User: How can a nanobody grip a surface where positively charged arginines and a lysine lie beside nonpolar prolines and valines? The site is on a bacterial HxlR family transcriptional regulator.

Target sequence: MLADKWTLLIVDSLSSGPMRFGELRRHVGGVTQKMLTQTLRLLERDGLVLRVVYPSAPPSVEYSLTPLGVSITAVTGQMCQWAEDNMKPVLVARFDYDARAAREEQPLPSPTSGRTGRRQST

Starting nanobody: QVQLQESGGGLVQPGGSLRLSCAASGSIDDIEGMGWYRQPPGKQREWVATIIEEDTPFYADSVKGRFAISRDNAKNTVYLQMNDLKPEDTAVYYCNADTDRGQSWGQGTQVTVSS

Predicted complex (target, then binder):
């Protein structure tokens, strides 16, 4: 569920409020209509997204986070807090890995990779 | 901007069928939904059918069961299959695209159902 890139991007987009399908597609970016539709249906099935059909002429459809869906955004904040609190052992492990990789593999044009966990987002 | 081009209108006898097509071009990633409206002679434009998401259709009560809307996403084209046509279906049919900046309209195609 949360390992799916589209799931996290959709939840993040909807944290700003309800959106129509096209608005959501543009906000997420790079998602096909098919993938967005399939992911929204799974999120609705899992109780994370509410889909509302307004009976106008023509009908309109809005997507929003349920209370359960909103609670996931709080969980990702706690994950970031954990990473900040535990960065020291992560940096030690990274240093050990980089030292082994330098001895065992052809060197890559590697960045200055000893920096703190910049890749912990999403 | 979205440009829309309708085709497929014409003259048909009651009980007959027609298939309308609407091809979209331009800023098509901005489209939230596509559909059809019609304007009968001397009447206001009225909603007929809309398709949203990948494949979710909606219909006005007056056409439900007789008309079917579908989409070919590779061609950015929406179709309206009109079956069991009646004289009251006579109208100019307009393709419509709903975007975040407003609606785009085609030029219209005439459908006439007459003996």
């Amino acid at each position: 569920m949360l390992a799916d890139k589209w799931t996290l991007l959709i939840v993040d987009s909807l944290s700003s409020g309800p959106m129509r399908f096209g608005e959501l597609r543009r906000h997420v970016g790079g998602v096909t209509q098919k993938m967005l539709t399939q992911t929204l249906r799974l999120l609705e099935r899992d109780g994370l997204v509410l889909r509302v059909v307004y009976p106008s002429a023509p009908p309109s459809v809005e997507y929003s986070l349920t209370p359960l869906g909103v609670s996931i955004t709080a969980v990702t904040g706690q994950m970031c807090q954990w990473a900040e609190d535990n960065m020291k052992p992560v940096l030690v492990a990274r240093f050990d890995y980089d030292a082994r990789a330098a001895r065992e593999e052809q060197p890559l044009p590697s960045p200055t990779s000893g920096r703190t966990g910049r890749r912990q987002s999403t | 901007q979205v440009q829309l081009q309708e085709s497929g209108g014409g003259l048909v006898q009651p009980g007959g069928s027609l298939r309308l097509s609407c091809a979209a071009s331009g800023s098509i990633d901005d489209i939230e939904g596509m559909g059809w409206y019609r304007q009968p002679p001397g009447k206001q434009r009225e909603w007929v059918a809309t398709i949203i998401e990948e494949d979710t259709p909606f219909y006005a009560d007056s056409v439900k069961g007789r008309f079917a809307i579908s989409r070919d996403n590779a061609k950015n084209t929406v179709y309206l299959q009109m079956n069991d046509l009646k004289p009251e279906d006579t109208a100019v049919y307009y393709c419509n695209a709903d975007t975040d900046r407003g609606q785009s309209w085609g030029q219209g195609t005439q459908v006439t159902v007459s003996s």

Reply: It has to cover the nonpolar groups while compensating any charges it takes out of water. All structures and binding outcomes here are computed predictions, with no experimental measurements behind them. Each candidate is built on and compared with the reference, the best design so far. Numbering is sequential along each chain, not by an antibody scheme.

User: In the binder's CDR2 loop, Glu53 forms a salt bridge with target Arg51 and contacts Phe21, Gln33 and Tyr63, while Phe58 rests on target Val53, Pro59 and Val61. What does Glu53Met/Phe58Leu do?

Reply: Predicted binding is greatly reduced, and no reliable pose emerges. Losing either the charge pair or the aromatic ring could be responsible.

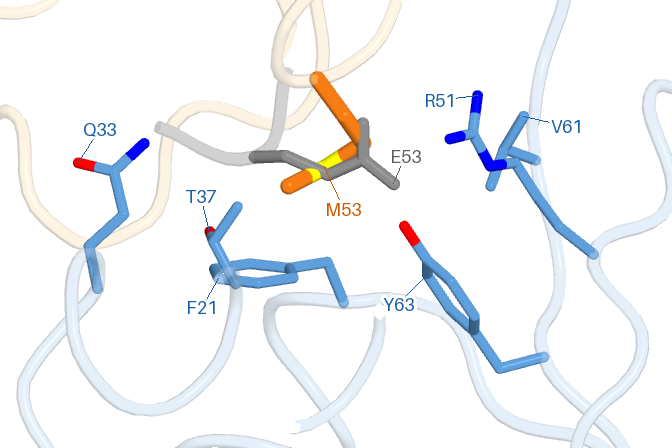
Glu53Met near target Phe21, Arg51 and Tyr63, with the old side chain gray, the new one orange and target residues blue. Each close-up shows one of several predicted models, with close polar atoms joined by dashes; the text follows the consensus of the predictions, so the two can differ.

User: Binder Asp55, also in CDR2, pairs with target Arg41. What about Asp55Glu?

Reply: It comes out far behind in the prediction. Glu55 keeps that salt bridge, but contacts shift elsewhere: binder Asp30 replaces Asp29 at target Arg25, and binder Glu54 leaves target Lys34. The extra methylene may force the binder to sit differently.

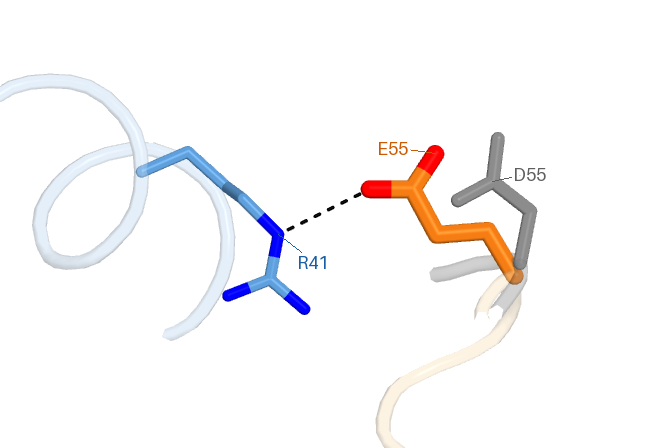
Asp55Glu beside target Arg41, with the old binder laid onto the new pose.

User: Neighboring Thr56 only grazes target Arg41 and Arg51. How does Thr56Asp fare?

Reply: Predicted binding is reduced. Asp56 gains a salt bridge to target Arg51, but binder Glu53 loses contacts with target Phe21 and Gln33, and CDR1 contacts rearrange. The added acid may disturb its neighbors more than it contributes.

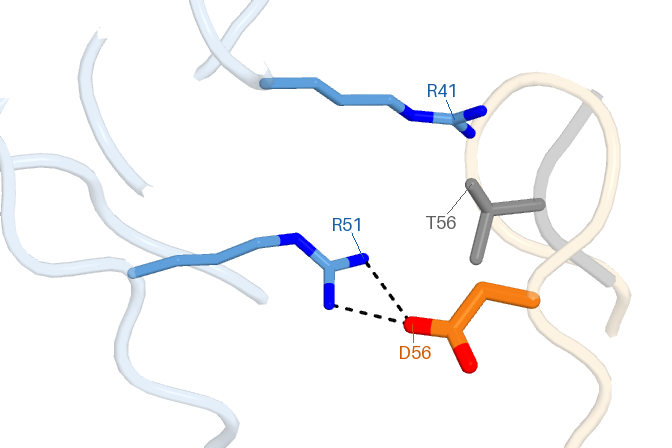
Thr56Asp with target Arg41 and Arg51.

User: Binder Phe58 covers the valine and proline patch, and Asp100 in CDR3 pairs with target Arg26. What happens with Phe58Tyr/Asp100Trp?

Reply: Predicted binding is improved, and this becomes the reference. Tyr58 stays on target Val53 and Pro59 and adds a hydrogen bond to Arg51, while Trp100 lies against target Arg26. Binder Glu32 and Asp98 lose their salt bridges to target Arg20. The new hydroxyl, the broad indole ring or both may outweigh that loss.

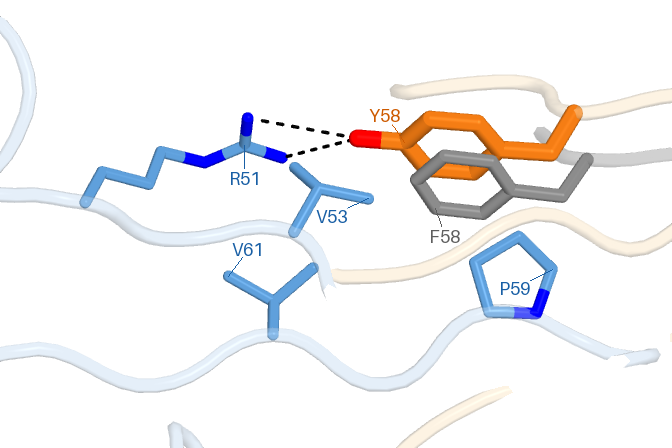
Phe58Tyr among target Arg51, Val53, Pro59 and Val61.

User: Thr50 in CDR2 hardly reaches target Pro58, and binder Trp100 now lies on target Arg26. And Thr50Met/Trp100Glu?

Reply: This candidate comes out behind in the prediction. Met50 packs against Pro58, Glu100 pairs with Arg26, and the salt bridges to target Arg20 return. These gains do not explain the result, and neither mutation can be blamed alone.

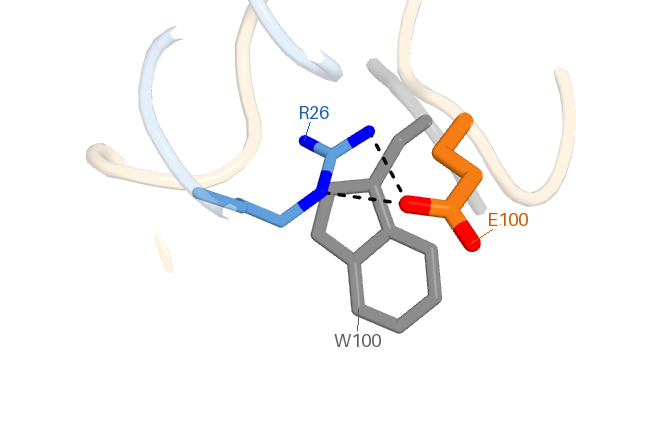
Trp100Glu beside target Arg26.

User: Ile31 in CDR1 makes only glancing contact with target Gln33. What does Ile31Asp do?

Reply: It comes out ahead in the prediction, so Asp31 joins Tyr58 and Trp100 in the reference. Asp31 itself only brushes the target, but binder Glu32 regains target Arg20 and binder Asp30 settles against target Arg26, although binder Glu53 loses a backbone hydrogen bond. The benefit may be indirect, through loop positioning or added negative charge near a positive surface.

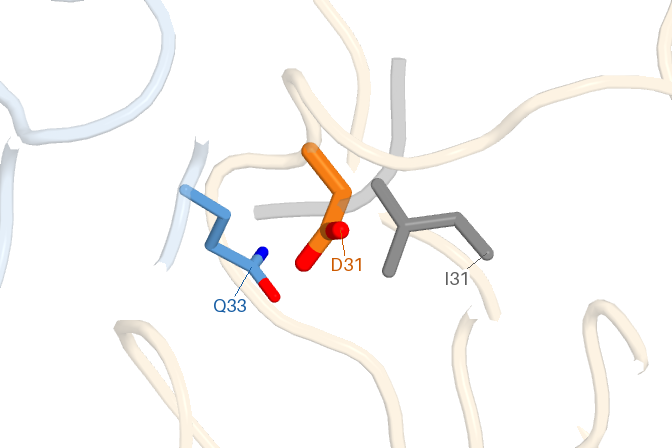
Ile31Asp near target Gln33.

User: Glu54 in CDR2 lies against target Lys34 and Thr37, with a backbone hydrogen bond to the latter. Asp98 in CDR3 pairs with target Arg20 in this reference. What about Glu54Asp/Asp98Phe?

Reply: Predicted binding is sharply reduced, with no dependable placement of the binder. Shortening one acid and removing the other may weaken separate parts of the interface together.

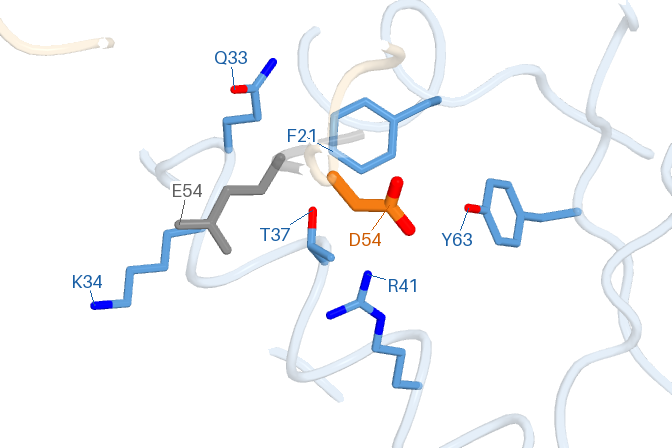
Glu54Asp laid onto the earlier design's pose, near target Lys34, Thr37 and Arg41.

User: Binder Glu53 and Tyr58 both engage target Arg51, by a salt bridge and a hydrogen bond respectively. How does Glu53Gln/Tyr58His compare?

Reply: It falls far behind in the prediction and yields no trustworthy pose. Glutamine keeps roughly the shape of glutamate without its charge, and histidine lacks tyrosine's reach, so both links to Arg51 may suffer.

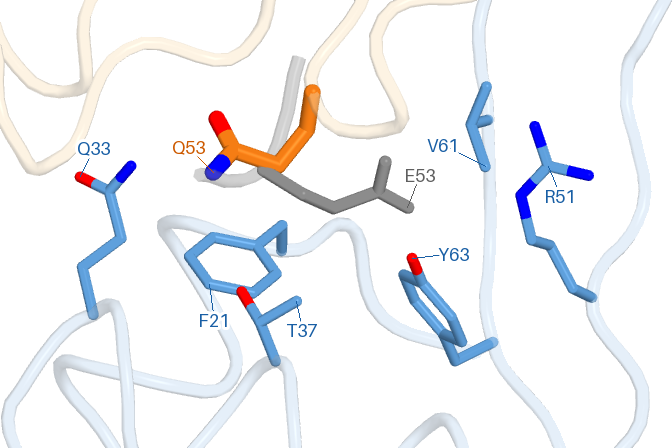
Glu53Gln near target Phe21, Arg51 and Tyr63.

User: Asp29 in CDR1 holds target Arg25 through a salt bridge, packing and a backbone hydrogen bond. Binder Tyr58 spans target Arg51, Val53 and Pro59. What follows from Asp29Trp/Tyr58Met?

Reply: A large reduction in predicted binding, with the pose left uncertain. Tryptophan cannot supply the charge and methionine has neither ring nor hydroxyl, so either could contribute.

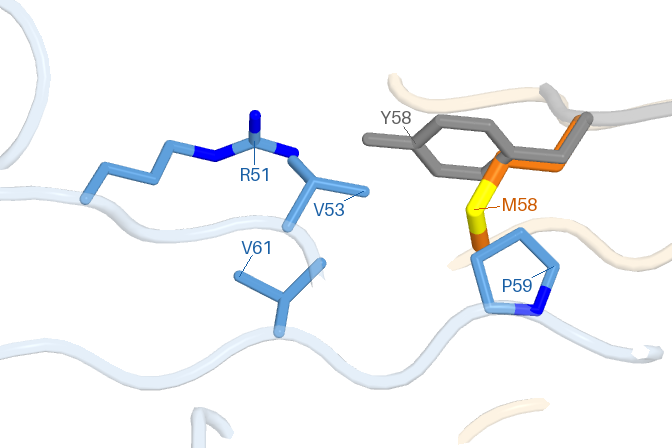
Tyr58Met laid onto the earlier design's pose, near target Arg51, Val53, Pro59 and Val61.

User: What if Glu54Trp replaces the binder's acid beside target Lys34 and Thr37?

Reply: Predicted binding is reduced. Trp54 packs against target Gln33 and Lys34 but gives up Thr37, and binder Asn73 loses its hydrogen bond to Gln33. The ring finds room, yet probably suits the nearby lysine less well than an acid does.

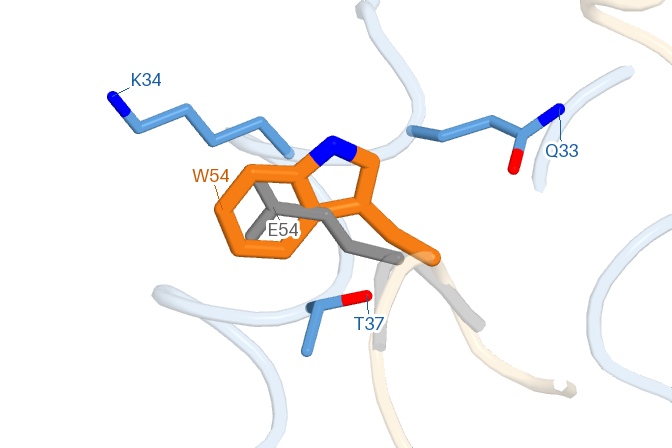
Glu54Trp with target Gln33, Lys34 and Thr37.

User: In the current reference, binder Thr56 hydrogen-bonds to target Arg41. What does Thr56Leu do?

Reply: The prediction puts it far behind. Leu56 presses against target Arg51, and binder Tyr58 loses its hydrogen bond there, although binder Glu53 picks up Arg41. Together with Thr56Asp, this suggests that a small, neutral, polar residue fits best between these arginines.

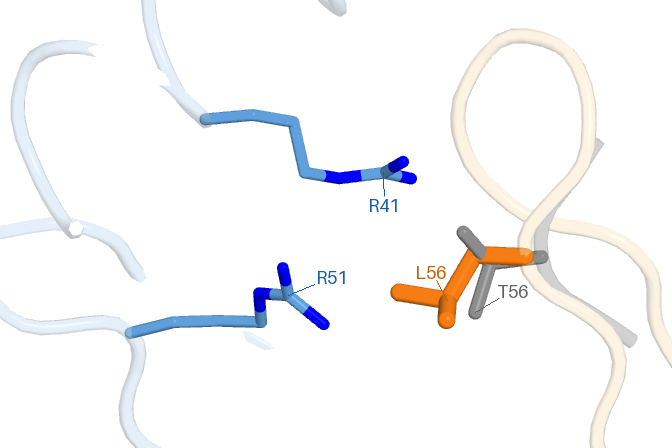
Thr56Leu with target Arg41 and Arg51.

User: And Glu54Arg, at the binder position touching target Lys34 and Thr37?

Reply: Predicted binding is greatly reduced, and the binder has no convincing pose. Repulsion from Lys34 and the surrounding arginines is a plausible cause, consistent with neutral tryptophan costing less.

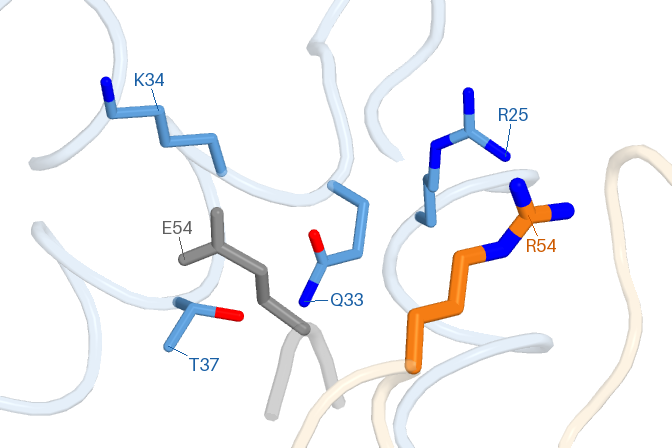
Glu54Arg near target Arg25, Gln33, Lys34 and Thr37.

User: Binder Asp98 forms a salt bridge with target Arg20. How does Asp98Tyr fare?

Reply: It comes out behind in the prediction. Tyr98 contacts target Pro58 instead, and that packing apparently does not repay the lost charge pair.

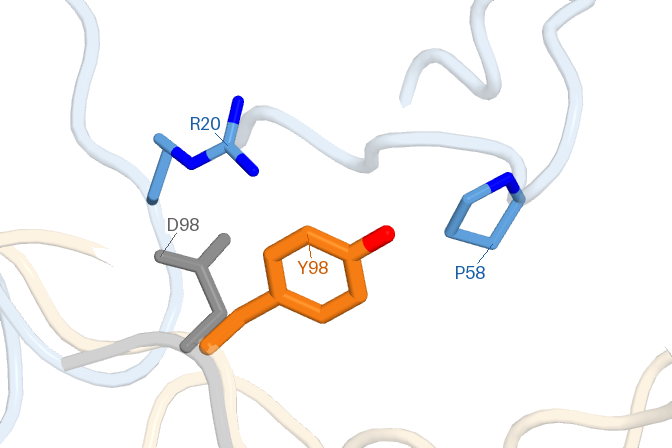
Asp98Tyr with target Arg20 and Pro58.

User: What about Asp98Glu, at that same partner of target Arg20?

Reply: Predicted binding is essentially unchanged, so the reference keeps Asp98. Glu98 preserves the salt bridge, and binder Asp30 adds contact with target Gly22. Charge seems to matter more than length here, unlike at binder position 55.

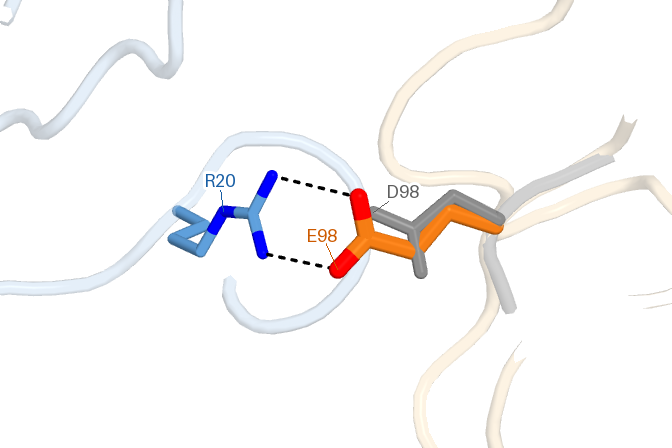
Asp98Glu beside target Arg20.

User: Binder Asp29 pairs with target Arg25, while binder Glu53 pairs with target Arg51 and hydrogen-bonds to Tyr63. What happens with Asp29Trp/Glu53Tyr?

Reply: Predicted binding is strongly reduced, and no pose is clear enough to interpret. Trading both acids for bulky rings may cost charge pairing and cause crowding, but their separate effects are unknown.

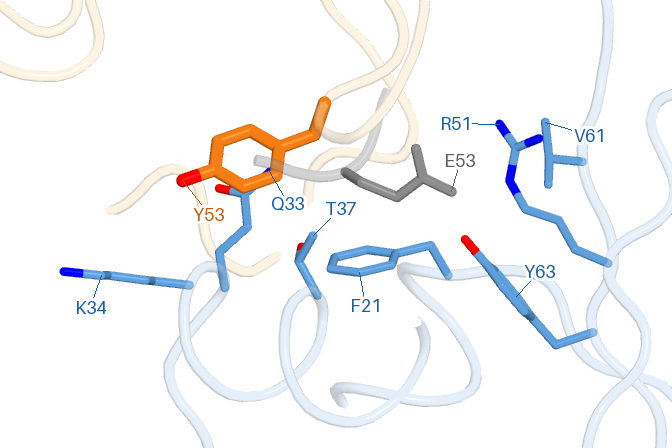
Glu53Tyr near target Phe21, Thr37, Arg51 and Tyr63.

User: Binder Asp55 still pairs with target Arg41. What does Asp55Tyr do?

Reply: This candidate lands far behind in the prediction. Tyr55 finds no lasting partner, and binder Glu53 and Glu54 both lose target Thr37. Since glutamate also fares poorly, the short aspartate may hold this stretch of CDR2 at a favorable distance.

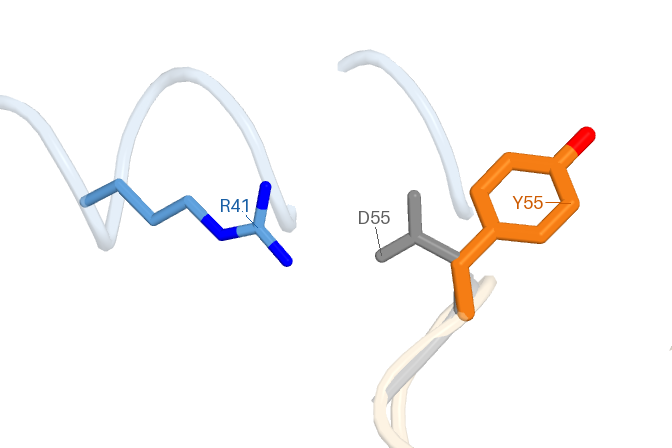
Asp55Tyr near target Arg41.

User: With binder Asp29 on target Arg25, and binder Tyr58 on target Arg51, Val53 and Pro59, what comes of Asp29Tyr/Tyr58Asp?

Reply: Predicted binding is greatly reduced, and the binder docks differently. Tyr29 now covers target Val53, Pro59 and Val61, while Asp58 pairs with target Arg25 and contacts Gln33. The positions have largely exchanged partners, suggesting that the nonpolar patch draws a ring and Arg25 an acid even in a poorer overall fit.

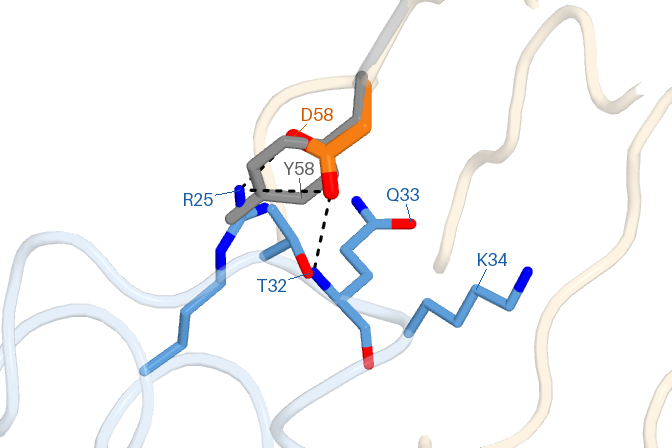
Tyr58Asp near target Arg25, Gln33 and Lys34, with the old binder laid onto the new pose.

User: Which design is best overall?

Reply: Ile31Asp/Phe58Tyr/Asp100Trp, which comes out far ahead of the start in the prediction. Its interface is modelled with moderate confidence.

Final sequence: QVQLQESGGGLVQPGGSLRLSCAASGSIDDDEGMGWYRQPPGKQREWVATIIEEDTPYYADSVKGRFAISRDNAKNTVYLQMNDLKPEDTAVYYCNADTWRGQSWGQGTQVTVSS

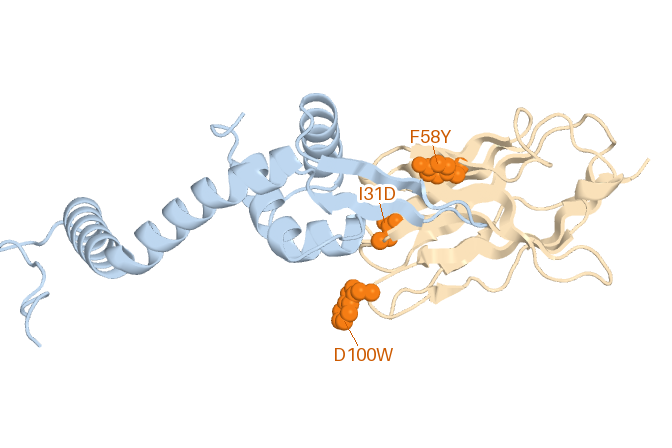
The final complex, with the target pale blue, the binder pale orange and the Ile31Asp/Phe58Tyr/Asp100Trp side chains as orange spheres.

User: What does this target want from a binder?

Reply: The predictions favor precisely placed acids, especially in CDR2: Glu54 beside target Lys34 and the short Asp55 at target Arg41, supported by small, polar Thr56. Binder position 98 accepts either acid opposite target Arg20, and Asp31 helps with little direct contact. Binder Asp29 and Glu53, paired with target Arg25 and Arg51, also look worth keeping, though neither is changed alone.

Aromatic residues complete the modelled interface. Framework Trp47 covers target Ala57, Pro58 and Pro59, but is never varied. Binder Tyr58 links the nonpolar patch to target Arg51, and binder Trp100 rests on target Arg26; their benefit is seen only as a pair.

The predictions disfavor positive charge at binder position 54, a longer acid at 55, leucine or aspartate at 56, and large rings replacing the acids at 54, 55 or 98. An extra salt bridge does not ensure better predicted binding, so each new contact has to be weighed against what it displaces.